# Varying an antibody against a bacterial VOC domain-containing protein

The target, a bacterial VOC domain-containing protein: MVKTIQYRFHHIGIPTTVKREGERYSSTFKMYTSGGEESPYRIQYHRFEEDCPLHPLIKTKTHVAFQVDDLQAAIAGQEIILGPYEPFNGFKVAMIIDSDSPIELIETTLSEEEIWYKHHNNSVIYPEDGLT

The starting antibody Fv (each chain numbered sequentially, with heavy residues marked H:, light residues L: and target residues unprefixed): VH: EVQLVQSGAEVKKPGSSVKVSCKASGGSFRTHVISWVRQAPGQGLEWMGGIYILFNEINYAQKFQGRVTITADESTSTAYMELSSLRSEDTAVYYCARSQSADWGMEIWGQGTLVTVSS VL: NFMLTQPHSVSESPGKTVTISCTRSSGNIGNYYVYWYQQRPGSAPTTVIYRNDKRPSGVPDRFSGSIDSSSNSASLTISGLKTEDEADYYCQSFDYKRQEGVFGGGTKLTVL

In silico complex, binder last:
Amino acid sequence: MVKTIQYRFHHIGIPTTVKREGERYSSTFKMYTSGGEESPYRIQYHRFEEDCPLHPLIKTKTHVAFQVDDLQAAIAGQEIILGPYEPFNGFKVAMIIDSDSPIELIETTLSEEEIWYKHHNNSVIYPEDGLT
Amino acid sequence: EVQLVQSGAEVKKPGSSVKVSCKASGGSFRTHVISWVRQAPGQGLEWMGGIYILFNEINYAQKFQGRVTITADESTSTAYMELSSLRSEDTAVYYCARSQSADWGMEIWGQGTLVTVSS
Amino acid sequence: NFMLTQPHSVSESPGKTVTISCTRSSGNIGNYYVYWYQQRPGSAPTTVIYRNDKRPSGVPDRFSGSIDSSSNSASLTISGLKTEDEADYYCQSFDYKRQEGVFGGGTKLTVL
């Protein structure tokens, strides 16, 4: 029996030191995020505060994010540097290392509209979203 | 100022269990990792496990898998470590420690709890 | 799996400088954080270096941490040694494959 994991492109995350218009702060990770939803290429930018506790490769290298059908299968045997966790309900994430490159893996039942354009209860990344 | 205060020393018989508490004061409890480390007399530090409270992510060292249970109560800002099926070689000082999320290092240490396992 | 290897003991005179090494057996040390802990006899550990080279509030600036990727090692350097620096020192990192903390074996520093 052949086990096949399908990796579907989701976004690219690029570290930056440049303050960008419309960036949103995460107190959980002590970082700013901008871009993504307004880009046809799905490029996000991350600006990290000095004491951001995330793994050094996440803070310094571009990562590619893929959607997978089974996150647990995709991370099995991998070097997991973040998660698995749910940043918000219905959206599961882990980050791994592949040959010193950070890869983000996403399992979600949410539509594009639900991911990008709605407030999320129990948001881990943006705790204030739970107030609306 | 962040402080971790652990429960008092315990004397236990072989085959029993011990549950050590670790109460955090100051700062946010939810966004940090609480780790458990033990030190047998004359020995080095030994990592037992930890909990990343925000994600409810619990990791155990393989050596203790099946005997250790780590929990947290956000309402009281208290973490717990329970070690079962105690043996004499489990006699040690048990520390809790608190770290920033994601890197699992230890930044603030509790005072330690001596657990003595004897007949 | 990786190990962190420290010398068993080091000694040096007051006022001098000592360096304690912590060598990672596999994987690039530059991709991970290293912490350093001080434990004086009869006391709980305290953190003297976090995230490779940062000092917590209250730790003197004579304590410093560094990473050398070419030797795959971390170092704790203590300058201007004082008798109060006599302690055991542990390095620590996290094994992201096993999802568990890994301590070095510890180094006893004697100040003569």

All structures and effects on binding here are a computational model's best guesses, not measured results.

## 1. Position L:96

In CDR-L3, L:Y96 rests against the target's H55, I80 and I81, and its backbone hydrogen-bonds to that of I80. Is Y to T at position L:96 likely to make the binder stickier?

No, likely far less sticky. The variant has no reliably predicted placement on the target, perhaps because threonine is too short to cover the surface under the ring. The starting design remains the parent, on which further edits are made.

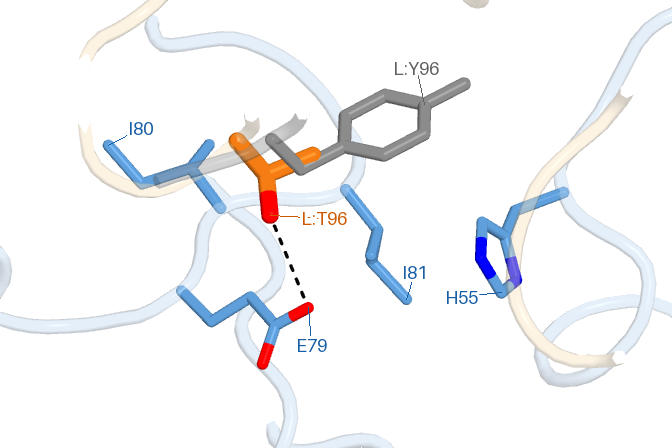
Y to T at position L:96, with the old side chain gray, the new one orange and target H55, E79, I80 and I81 blue. Dashes in these pictures mark polar contacts in a single prediction; some don't hold up in repeat predictions, and the text doesn't count them.

## 2. Position L:54

L:K54 in CDR-L2 forms a salt bridge with E50. In what direction, if any, would K to F at position L:54 move binding?

Predicted binding stays about level, and the parent is kept. Phenylalanine lies against E50, suggesting that the salt bridge is dispensable or that packing compensates for it.

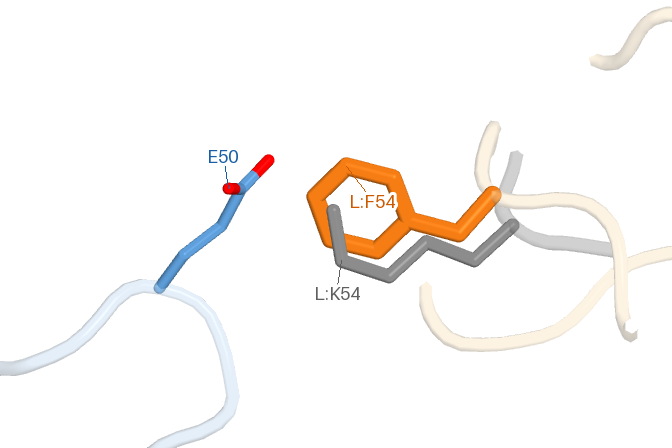
K to F at position L:54, beside target E50.

## 3. Positions H:55, H:100 and L:96

H:F55 in CDR-H2 contacts F29, Y85 and V124, H:Q100 in CDR-H3 grazes K30 and P53, and L:Y96 covers H55, I80 and I81. Is binding worse or better with F to L at position H:55, Q to L at H:100 and Y to L at L:96?

Far worse, by prediction, with no dependable binding arrangement. Losing the L:96 ring is a plausible cause given variant 1, though the edits are not separated here.

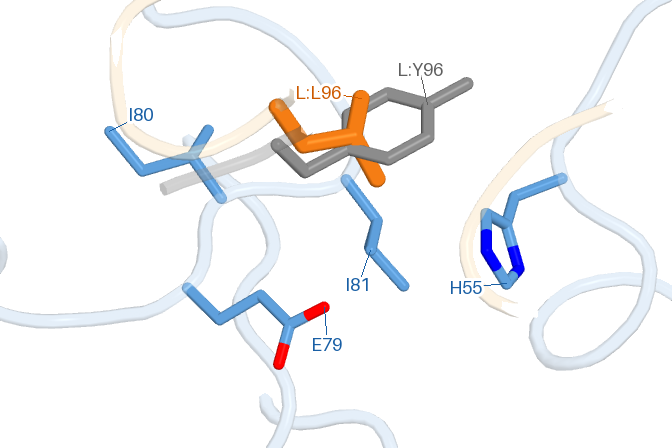
Y to L at position L:96, near target H55, E79, I80 and I81.

## 4. Positions L:31 and L:96

L:N31 in CDR-L1 touches L57 and hydrogen-bonds to D100 and, through its backbone, to H55, which L:Y96 also contacts. Are N to P at position L:31 and Y to N at L:96 likely to make the binder stickier?

No, likely less sticky, and its placement becomes uncertain. Proline lacks asparagine's hydrogen-bond donors, while asparagine lacks tyrosine's broad face, so either edit could be responsible.

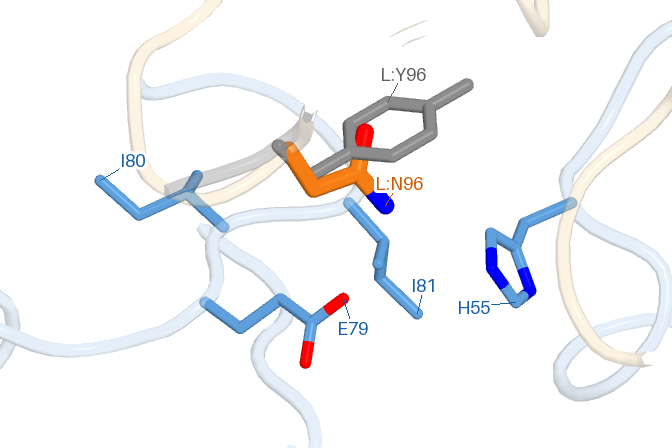
Y to N at position L:96, overlaid on the parent's pose by target H55, E79, I80 and I81.

## 5. Positions L:33 and L:54

L:Y33 in CDR-L1 sits on P56 and hydrogen-bonds to K59 and the backbone of target L54, while L:K54 pairs with E50. Which way would Y to Q at position L:33 and K to N at L:54 move binding?

Sharply downward in the model, and no convincing complex emerges. Since the lysine was replaceable in variant 2, suspicion falls on losing the tyrosine.

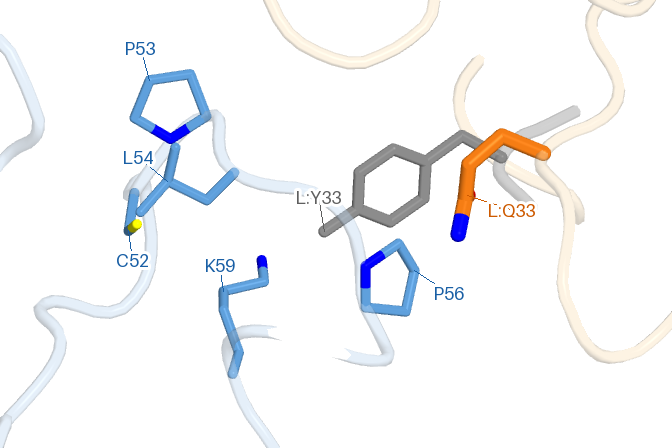
Y to Q at position L:33, with target C52, P53, L54, P56 and K59.

## 6. Position H:103

H:D103 in CDR-H3 only brushes P53. Is binding worse or better with D to G at position H:103?

Far better, as computed, and this variant becomes the parent. Glycine also just skims P53, but H:S101 and H:A102 now settle against that proline, and H:F55 reaches G83. Removing a charge or freeing the backbone may let the loop fit more closely.

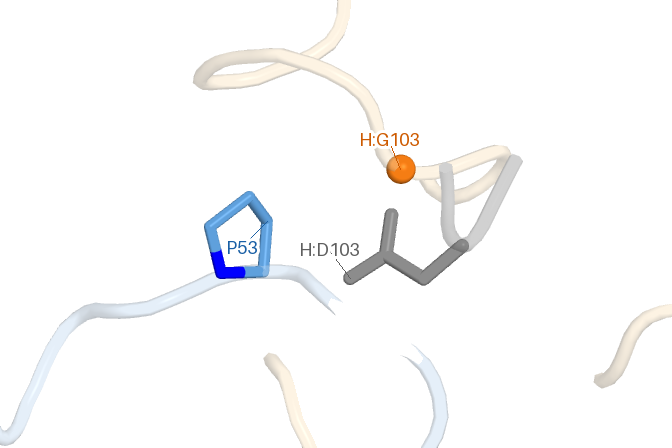
D to G at position H:103, beside target P53.

## 7. Positions H:33 and H:57

H:V33 in CDR-H1 makes no lasting target contact, and H:E57 in CDR-H2 grazes G83. Are V to T at position H:33 and E to Q at H:57 likely to make the binder stickier?

Yes, likely stickier, and both edits carry forward. Their own contacts are unchanged. Elsewhere, H:Q100 gains a hydrogen bond to K30, while H:F55 loses its packing against V124, as do H:S101 and H:A102 against P53. These mixed shifts do not clearly explain the gain.

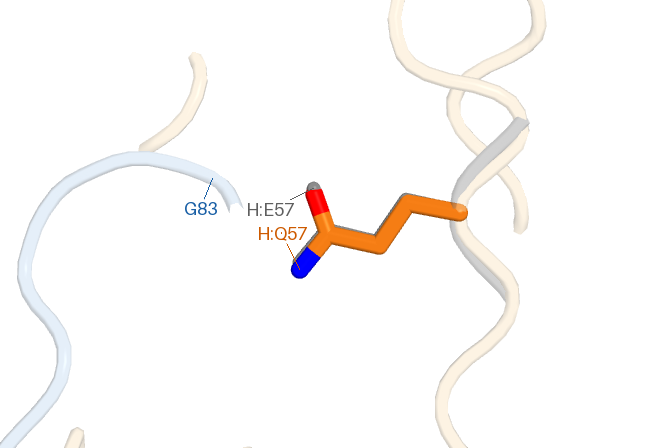
E to Q at position H:57, beside target G83.

## 8. Positions H:101 and H:103

In CDR-H3, H:S101 now skims P53, and H:G103 has no consistent contact. In what direction, if any, would S to V at position H:101 and G to D at H:103 move binding?

In no clear direction, the model suggests, so the parent stays. Valine presses against P53, and aspartate brushes it. Given variant 6, a helpful valine may be offsetting a costly aspartate.

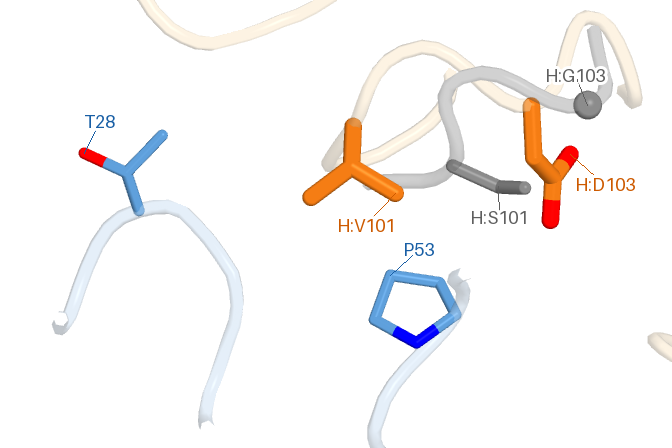
S to V at position H:101 and G to D at H:103, near target T28 and P53.

## 9. Positions H:32, H:52 and H:101

H:H32 in CDR-H1 and H:Y52 in CDR-H2 lack stable target contacts, while H:S101 lightly touches P53. Is binding worse or better with H to S at position H:32, Y to D at H:52 and S to V at H:101?

Better, by prediction, making this the parent. H:S32 and H:D52 hold no regular contact, whereas H:V101 nestles against T28 and F29. Valine's nonpolar branches plausibly suit that patch, but no edit can be credited alone.

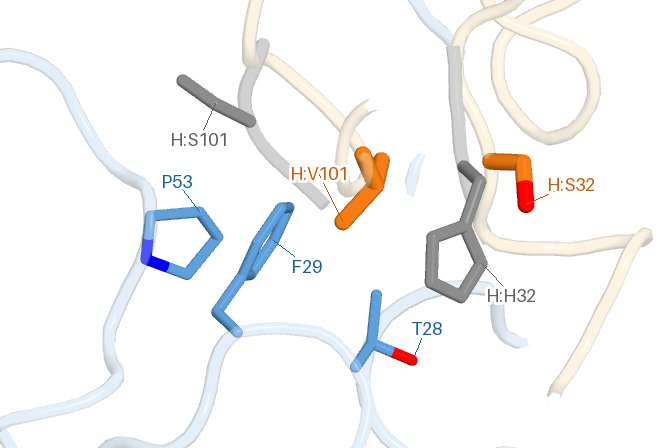
S to V at position H:101 and H to S at H:32, with the previous binder overlaid on the new pose near target T28, F29 and P53.

## 10. Position H:55

H:F55 now lies against F29, L82, G83 and Y85. Is F to Y at position H:55 likely to make the binder stickier?

No, likely less sticky. Tyrosine touches the same residues, so contacts alone do not explain the drop. Its hydroxyl may be costly to bury in this largely nonpolar patch.

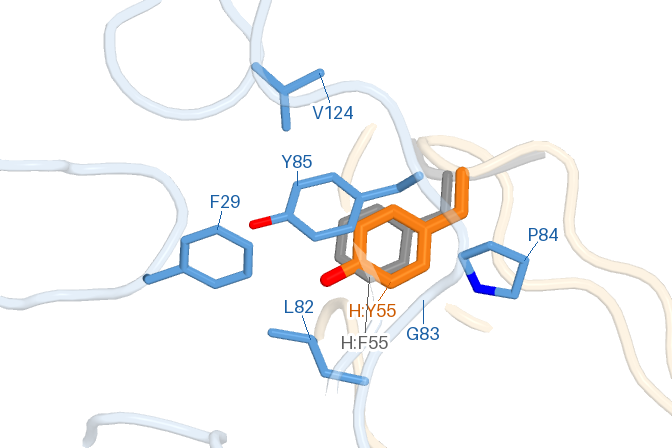
F to Y at position H:55, among target F29, L82, G83, P84, Y85 and V124.

## 11. Position H:56

H:N56 in CDR-H2 has no persistent target contact. Which way, if any, would N to G at position H:56 move binding?

Modelled binding stays roughly put, and the edit is not kept. Glycine finds no partner either, so this side chain probably contributes little.

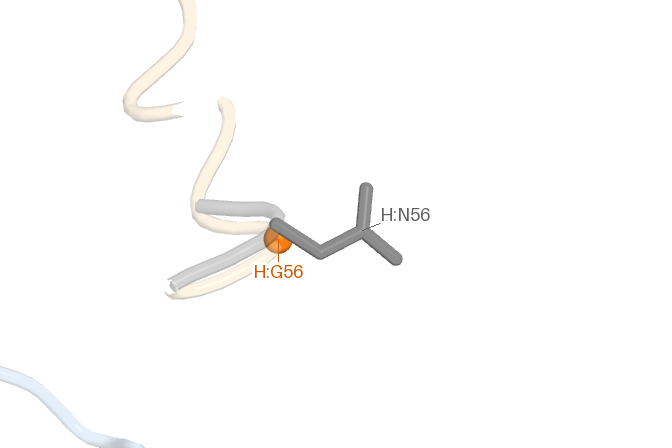
N to G at position H:56, with no target residue close enough to draw.

## 12. Positions H:55 and L:33

H:F55 covers F29, L82, G83 and Y85, while L:Y33 rests on target L54 and P56 and hydrogen-bonds to the L54 backbone. Is binding worse or better with F to W at position H:55 and Y to F at L:33?

It is predicted to be far worse. Tryptophan loses G83, and phenylalanine, lacking the hydroxyl, keeps only P56. Extra bulk, the missing hydrogen bond or both could account for this.

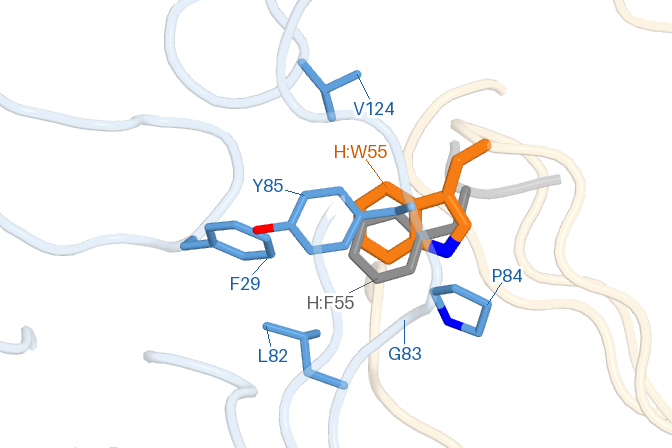
F to W at position H:55, among target F29, L82, G83, P84, Y85 and V124.

## 13. Position L:97

L:K97 in CDR-L3 makes glancing contact with Q78 and E79. Is K to R at position L:97 likely to make the binder stickier?

No, likely about unchanged, so lysine stays. Arginine leans on E79 and forms a salt bridge with it, but the cost of shedding water from both charges may cancel the benefit.

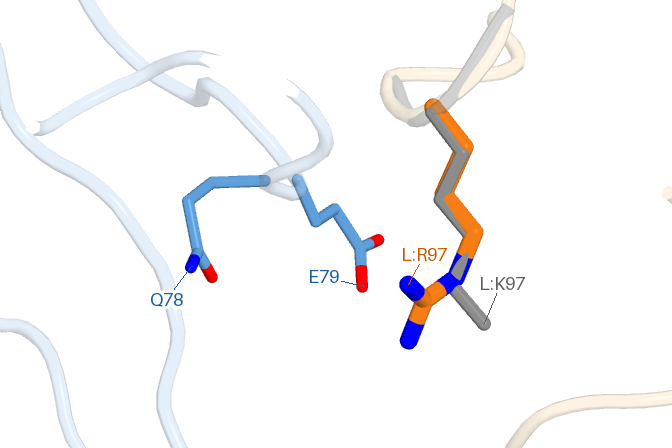
K to R at position L:97, beside target Q78 and E79.

## 14. Positions H:55, H:100 and L:31

H:F55 occupies the patch around F29, H:Q100 hydrogen-bonds to K30 and touches P53, and L:N31 engages H55, L57 and D100. Where would F to Y at position H:55, Q to W at H:100 and N to Y at L:31 move binding?

Steeply downward, as modelled. H:Y55 loses F29. H:W100 contacts K30 and P53 but hydrogen-bonds to the T28 backbone instead of K30. L:Y31 keeps H55 and L57 but merely lies against D100. The lost polar pairings may compound the tyrosine penalty seen in variant 10.

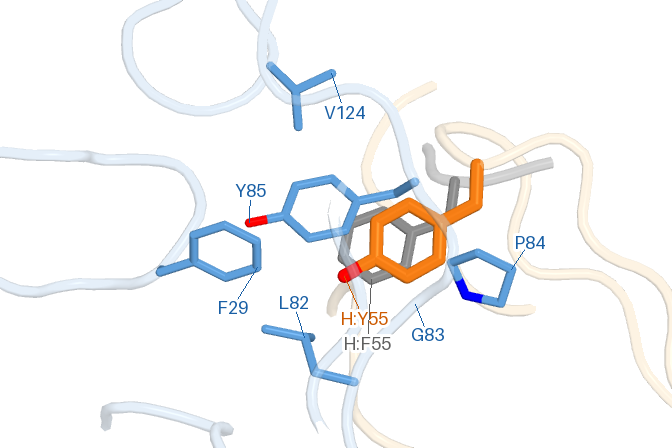
F to Y at position H:55, with target F29, L82, G83, P84, Y85 and V124.

## 15. Position H:55

The parent's H:F55 spans F29, L82, G83 and Y85. Is binding worse or better with F to L at position H:55?

Neither; predicted binding is about the same, and phenylalanine is retained. Leucine keeps only Y85, which suggests that nonpolar character matters more here than broad coverage.

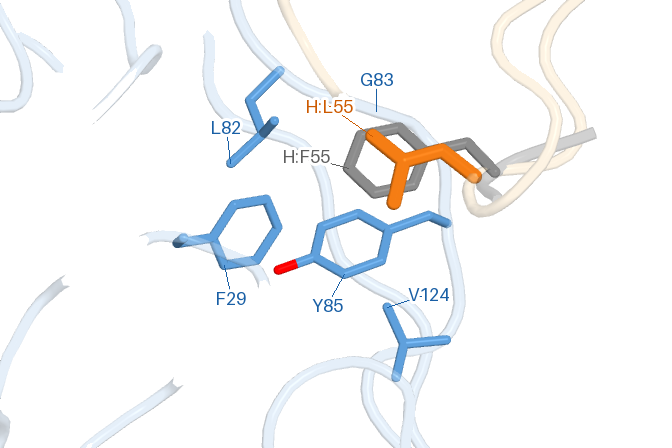
F to L at position H:55, among target F29, L82, G83, Y85 and V124.

## 16. Positions H:55, L:32 and L:33

H:F55 sits on its nonpolar patch. In CDR-L1, L:Y32 touches H55 and hydrogen-bonds to E79, while L:Y33 holds target L54 and P56. Are F to N at position H:55, Y to L at L:32 and Y to K at L:33 likely to make the binder stickier?

No, likely far less sticky, with no trustworthy placement. Removing these rings together probably sacrifices too much packing and hydrogen bonding, though each edit's share is unknown.

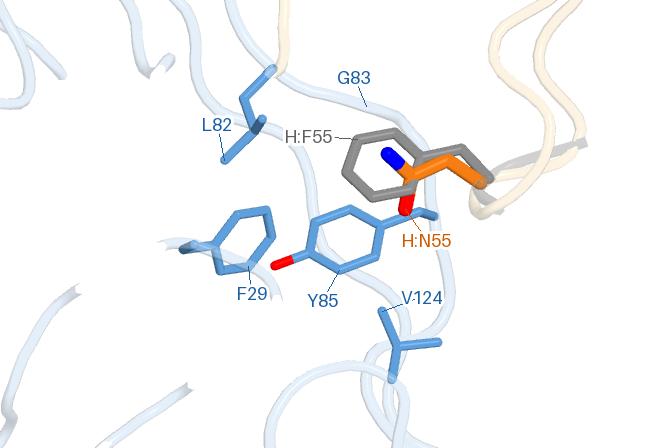
F to N at position H:55, overlaid on the parent's pose by target F29, L82, G83, Y85 and V124.

## 17. Positions L:54, L:96 and L:99

L:K54 pairs with E50. L:Y96 covers H55, E79, I80 and I81 and, like its CDR-L3 neighbor L:Q99, hydrogen-bonds to the I80 backbone. In what direction would K to A at position L:54, Y to K at L:96 and Q to L at L:99 move binding?

Far downward, by prediction, leaving the binding arrangement unresolved. A charge beside the isoleucines is probably unfavorable, and leucine's side chain cannot replace glutamine's hydrogen bond.

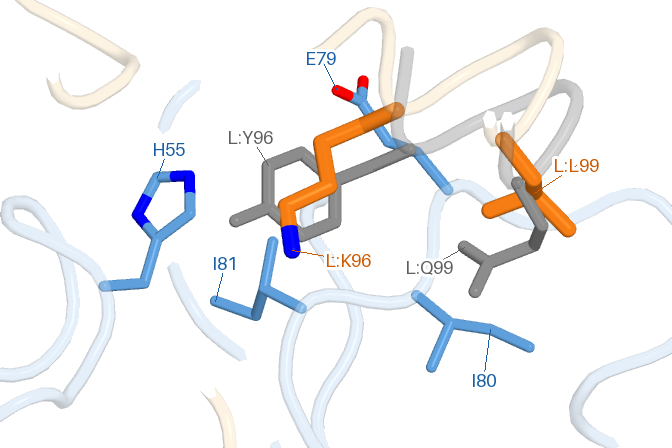
Y to K at position L:96 and Q to L at L:99, near target H55, E79, I80 and I81.

## What the predictions favor

The best design overall is variant 9, predicted to bind far better than the start: VH: EVQLVQSGAEVKKPGSSVKVSCKASGGSFRTSTISWVRQAPGQGLEWMGGIDILFNQINYAQKFQGRVTITADESTSTAYMELSSLRSEDTAVYYCARSQVAGWGMEIWGQGTLVTVSS VL: NFMLTQPHSVSESPGKTVTISCTRSSGNIGNYYVYWYQQRPGSAPTTVIYRNDKRPSGVPDRFSGSIDSSSNSASLTISGLKTEDEADYYCQSFDYKRQEGVFGGGTKLTVL

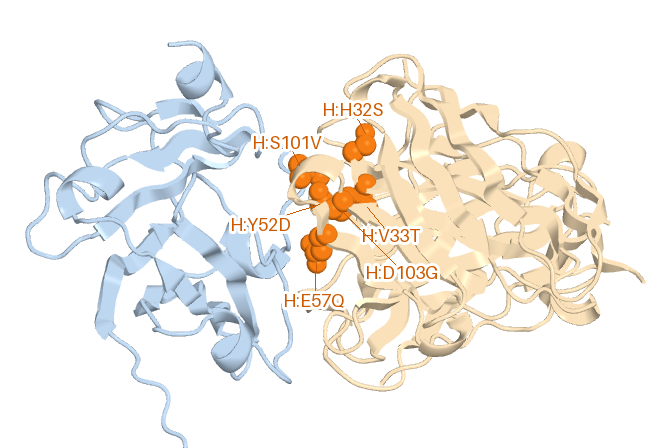
The whole final complex, with the target pale blue, the binder pale orange and side chains that differ from the start as orange spheres.

Its edits all lie in the heavy chain, giving H:S32, H:T33, H:D52, H:Q57, H:V101 and H:G103. Only the glycine's benefit is shown in isolation.

On the light chain, the predictions favor tyrosine at L:96, against H55, I80 and I81, and at L:33, with its ring on P56 and a hydrogen bond to the target's L54 backbone. Every variant replacing either fares worse, although L:33 is never changed alone. L:N31, L:Y32 and L:Q99 add hydrogen bonds that appear worth keeping.

On the heavy chain, they favor nonpolar phenylalanine or leucine at H:55, and glycine over aspartate at H:103. More tentatively, they favor valine at H:101 against T28 and F29, and glutamine at H:100 to pair with K30.

They argue against a hydroxyl, and possibly extra bulk, at H:55, and against smaller or charged replacements for L:Y96. Salt bridges seem to offer little: neither losing the one to E50 nor adding one to E79 appreciably shifts predicted binding.